Biochemist: The target is a Pseudomonas cytoplasmic protein, or possibly one domain of it: MNHFDTELEKSLKTDNIHYERLPKKDEENLINKIQQKITFSGSQINWKILQNATDLSHIDKSLAFSEISEKLNSLGVQRVIFLGDSAIEYAYSIAIADLRRALDIFAEFPQHTYIFPEQLHWIACLAFEGHIDYADLPYDEA

The starting nanobody, numbered sequentially, is: QVQLQESGGGLVQPGGSLRLSCAASGTTSGLEAMGWYRQAPGKERELVASILKTDRKYYAESVEGRFTISRDNVKNTLYLQMNSLKPEDTAMYYCRDEYTKSWGQGTQVTVSS

Structural biologist: All structures and effects here come from comparing computed models, and none is measured.

Biochemist: Explain what S50D, in the binder's CDR2, does to binding.

Structural biologist: It greatly enhances predicted binding. Serine only grazes target H3, while aspartate sits near target E7, a like charge that hardly explains a gain. Binder L52 newly packs against target E108, so the loop may settle better. This becomes the working design.

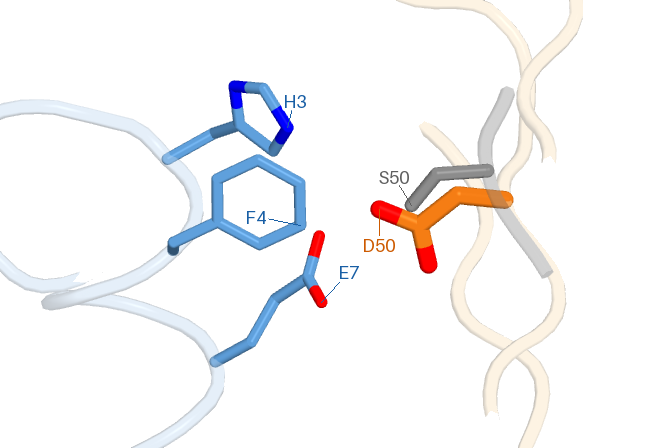
S50D beside target H3, F4 and E7, with the old side chain gray, the new one orange and target residues blue. Dashes in these pictures mark polar contacts in a single prediction; the text follows the consensus of the predictions, so the two can differ.

Biochemist: Would K53R, also in CDR2, disrupt binding?

Structural biologist: No, modelled binding looks undisturbed. Both residues lie near positive target K61, pack against target E108 and F128, and hydrogen-bond to F128's backbone. Arginine trades a backbone bond to E108 for one to target A107, apparently an even exchange. We keep lysine.

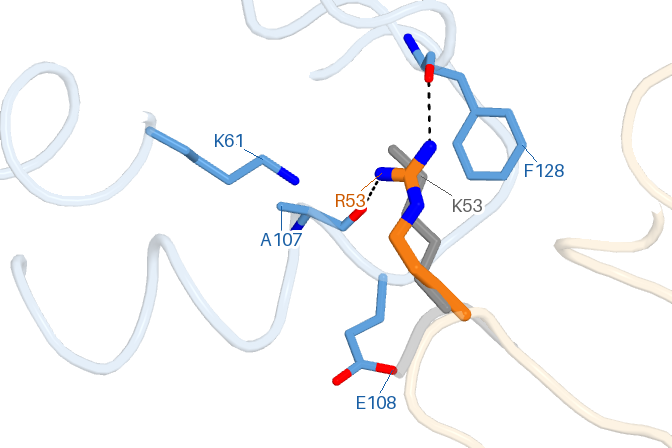
K53R with target K61, A107, E108 and F128.

Biochemist: I'm tempted to drop the candidate with E32W, L52K and Y99W. Would that mean missing a better binder?

Structural biologist: No, drop it; predicted binding declines sharply. In CDR1, W32 adds target E129 to its F128 contact, and K52 forms a salt bridge with target E7. In CDR3, W99 reaches target Q111 and H112 but loses tyrosine's hydrogen bond to E129. The pose shifts, perhaps to accommodate two bulky rings, though no single substitution can be blamed.

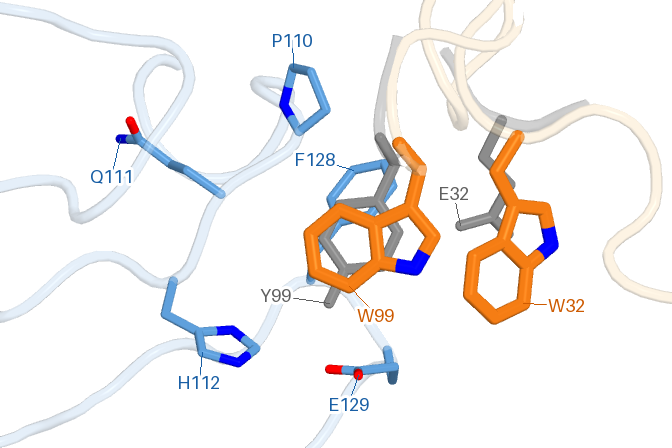
Y99W and E32W with target P110, Q111, H112, F128 and E129.

Biochemist: Statement: D50S, T54G and R56K together would impair recognition of the target. True?

Structural biologist: True, predicted recognition is impaired. S50 hydrogen-bonds to target E7, and K56 keeps arginine's bond to target S11. Glycine, lacking a side chain, loses threonine's packing and hydrogen bond with target E108. That loss or the missing aspartate could be responsible, and the working design stands.

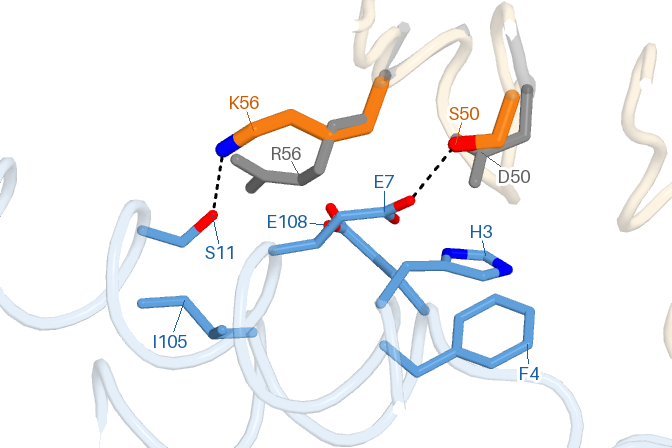
R56K and D50S with target H3, F4, E7 and S11.

Biochemist: Say we engineered E32L, D50S and E98Y into the binder. Gain, loss, or no real change?

Structural biologist: A large predicted loss. In the working design, E32 rests on target F128, and E98 in CDR3 on target F4 and P110. This candidate removes three acidic groups and finds no reliable pose, so I can't say which contact fails. We leave it behind.

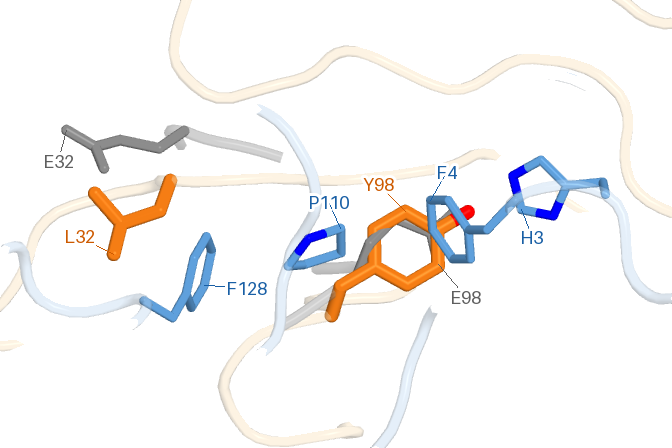
E98Y and E32L with target H3, F4, P110 and F128.

Biochemist: Explain what T28S, K53R and Y58F do to binding.

Structural biologist: They enhance predicted binding and enter the working design. Position 28 in CDR1 makes no stable contact either way, and R53 keeps most of lysine's contacts. F58 in CDR2 still packs against target E7, but without a hydroxyl it loses hydrogen bonds to E7's backbone and target S11. The contacts don't explain the gain, although K53R alone changed little.

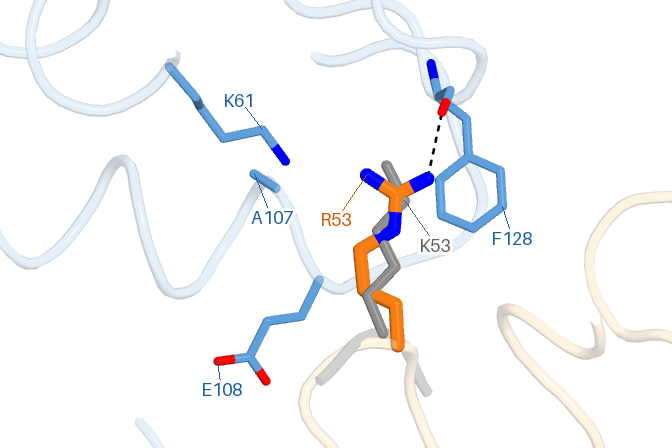
K53R with target K61, A107, E108 and F128.

Biochemist: Would reverting with D50S, R53K and F58Y disrupt binding?

Structural biologist: Yes, modelled binding is severely disrupted, so we discard this candidate. S50 merely brushes target H3, and framework Y37 loses its contact there. K53 still packs against target F128 but loses the bond to its backbone and the packing on target E108. Y58 stays on target E7, and binder R56 gains a hydrogen bond to target S11, evidently too little compensation.

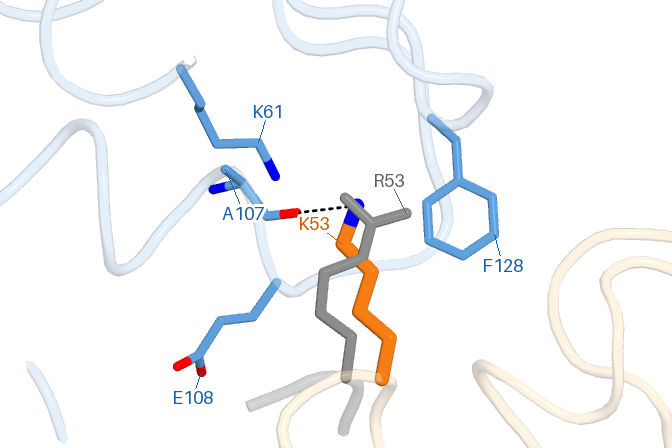
R53K with target K61, A107, E108 and F128.

Biochemist: I'm tempted to drop the combination of R53K, F58Y and K101E. Would I miss a better binder?

Structural biologist: No, drop it; predicted binding declines. K53 and Y58 preserve the contacts at their positions, but reversing the charge at 101 in CDR3 removes a hydrogen bond to target S86, which may contribute. The decline is smaller than the previous candidate's, consistent with a benefit from keeping D50.

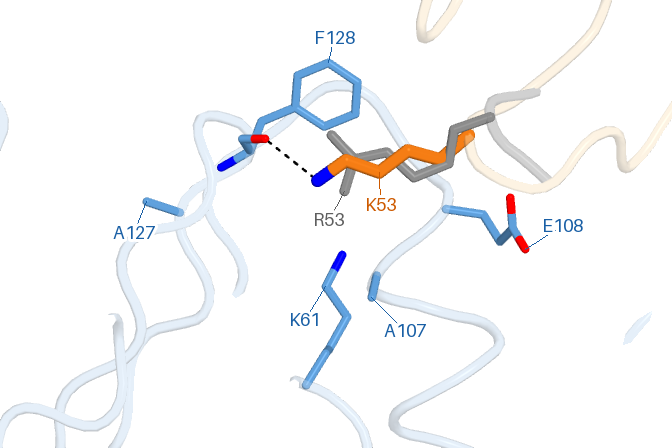
R53K with target K61, A107, E108, A127 and F128.

Biochemist: Statement: E32N would impair recognition. True?

Structural biologist: True, predicted recognition is badly impaired, and E32 stays. Asparagine still touches target F128, but contacts elsewhere rearrange. Binder Y99 gains target S86 and Q111, while binder Y37 leaves target H3 and binder L52 leaves target F109. Glutamate's length or charge may help seat the whole nanobody.

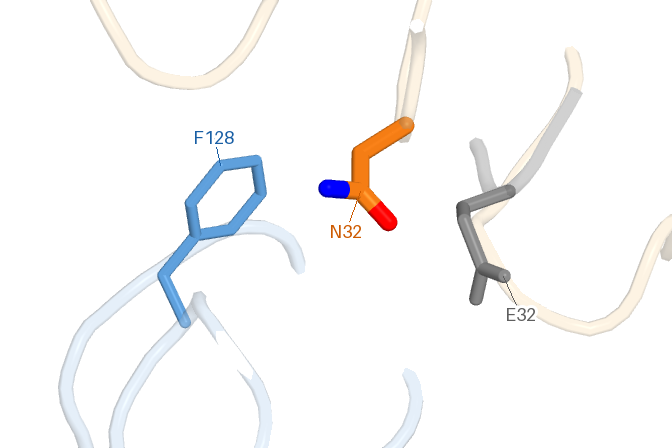
E32N beside target F128.

Biochemist: Say we engineered in A33T, R56E and F58N. Gain, loss, or no real change?

Structural biologist: A large predicted loss, with no dependable pose, so none is kept. In the working design, A33 in CDR1 packs against target P110, F58 lies on target E7, and R56 forms a salt bridge with target E108. Glutamate at 56 could turn that attraction into repulsion, but the added bulk at 33 or the lost ring could also matter.

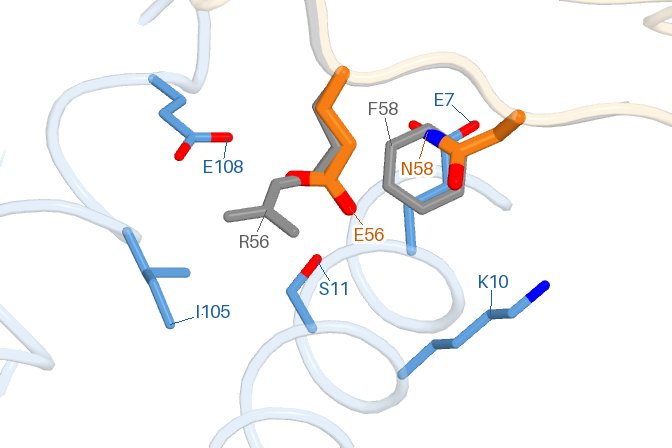
R56E and F58N, laid onto the earlier design's pose, with target E7, K10, S11, I105 and E108.

Biochemist: Explain what A33G, L52I and T54N do to binding.

Structural biologist: They enhance predicted binding, and all three join the working design. G33 eases off target P110, while I52 reaches it and keeps leucine's contacts with target E108 and F109. N54 preserves the hydrogen bond to E108. Binder S28 and S29 now meet target F128, though binder Y37 loses target H3 and Y99 loses its bond to target E129. Repacking around P110 may help, but the credit can't be divided.

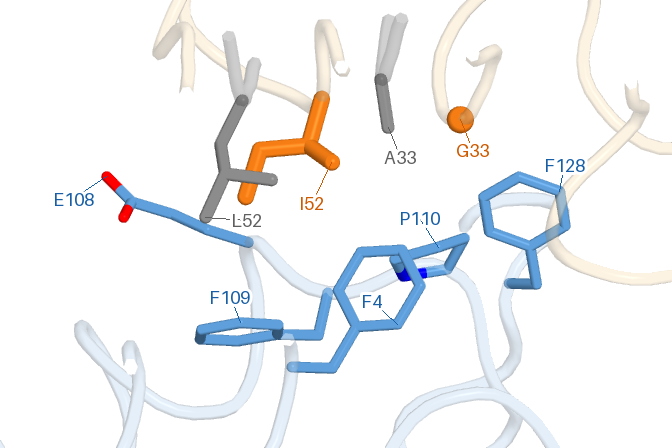
L52I and A33G with target F4, E108, F109, P110 and F128.

Biochemist: Would Y99R disrupt binding?

Structural biologist: Yes, severely in the predictions, so tyrosine stays. It hydrogen-bonds to target D85 and H112 and packs against target S86, P110, Q111 and F128. Arginine keeps much of this and forms a salt bridge with D85, but binder S28 loses its F128 contact and S29 its bond to that backbone. The flat ring probably fits here better than a flexible, charged chain.

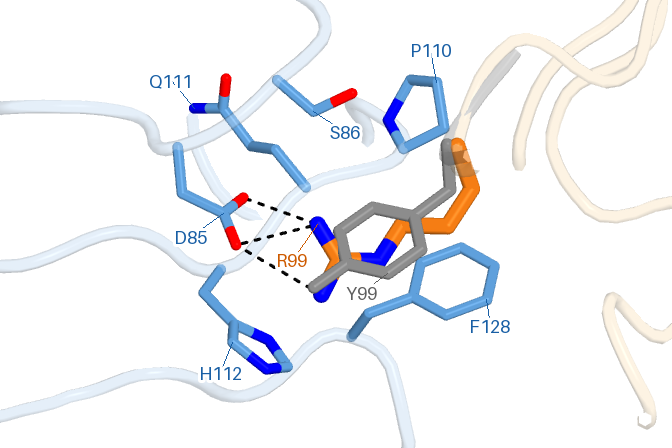
Y99R with target D85, S86, P110, Q111, H112 and F128.

Biochemist: I'm tempted to drop S29A, in CDR1. Would that mean missing a better binder?

Structural biologist: No, it is predicted to bind about the same. Alanine keeps the packing on target F128 and loses serine's hydrogen bond to its backbone, so that bond seems dispensable. The working design retains serine.

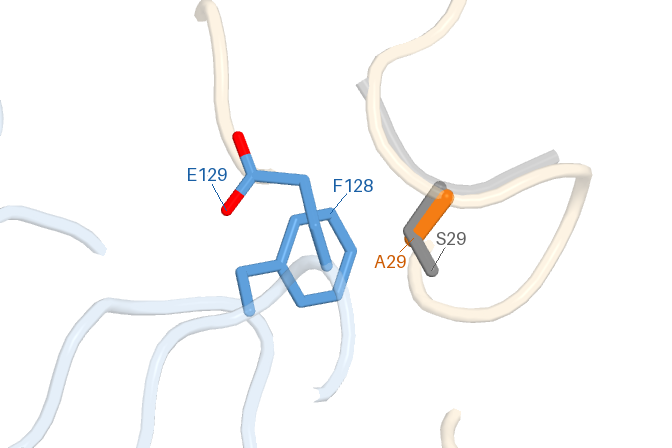
S29A with target F128 and E129.

Biochemist: Statement: D50S, R53K and E98R would impair recognition. True?

Structural biologist: True, predicted recognition falls steeply, and no trustworthy pose emerges. In the working design, D50 now hydrogen-bonds to target H3 and packs against target F4, R53 lies on target E108 and F128, and E98 contacts target F4, P110 and S86. Removing two negative charges and adding a positive one may upset this patch. We keep none of the three.

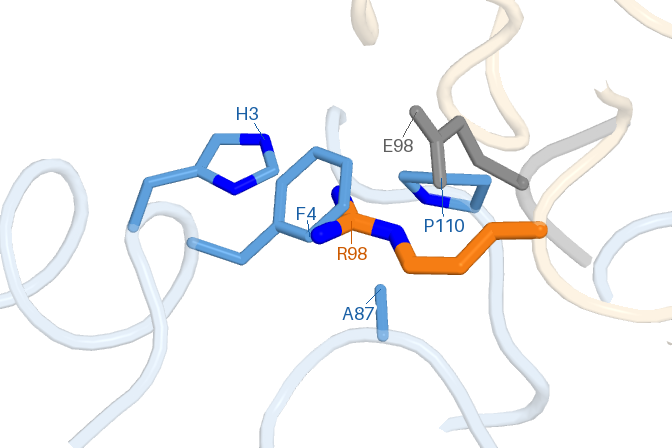
E98R, laid onto the earlier design's pose, with target H3, F4, A87 and P110.

Biochemist: Say we engineered in R53Q. Gain, loss, or no real change?

Structural biologist: No real predicted change. Glutamine keeps the packing and backbone hydrogen bond with target E108 but loses arginine's contacts with target A107 and F128. Relief from the like charge of target K61 may offset that. Arginine stays.

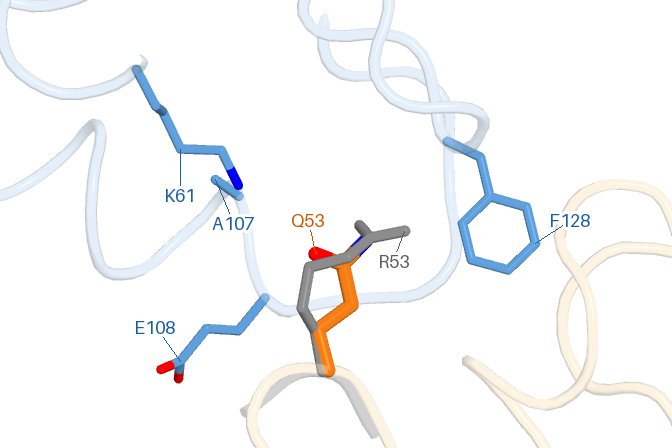
R53Q with target K61, A107, E108 and F128.

Biochemist: Which design is best overall?

Structural biologist: The one carrying T28S, A33G, S50D, L52I, K53R, T54N and Y58F. It is predicted to bind far better than the start, with a confidently modelled interface: QVQLQESGGGLVQPGGSLRLSCAASGTSSGLEGMGWYRQAPGKERELVADIIRNDRKFYAESVEGRFTISRDNVKNTLYLQMNSLKPEDTAMYYCRDEYTKSWGQGTQVTVSS

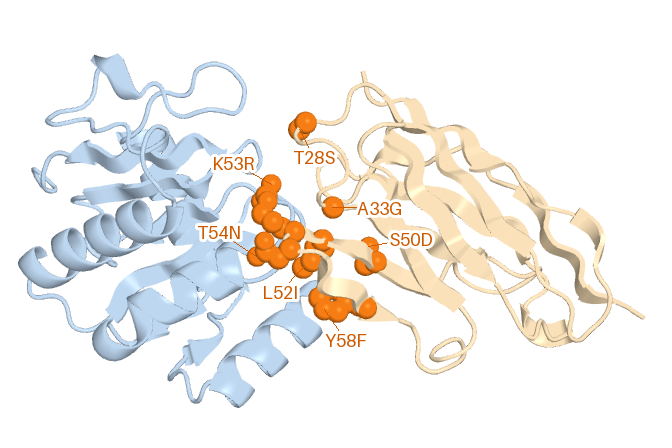
The final complex, with the target pale blue, the binder pale orange and side chains that differ from the start as orange spheres.

Biochemist: What does this target want from a binder?

Structural biologist: The predictions favor covering target P110 and F128, with tyrosine at binder position 99 and glutamate at 32. They also favor aspartate at 50, against target H3 and F4. Those three preferences rest on single substitutions.

Evidence from combinations is less certain. It favors a branched hydrophobic residue at 52 beside glycine at 33, a hydrogen-bonding side chain at 54 and arginine at 56 facing target E108, phenylalanine at 58 on target E7, and glutamate at 98. Position 53 tolerates lysine, arginine or glutamine, and 29 accepts serine or alanine.

Avoid asparagine at 32, arginine at 99 and a return to serine at 50, and be wary of charge reversals at 56, 98 and 101. A new salt bridge alone is a poor guide, since the candidates gaining one at 52 or 99 are both predicted to bind far worse.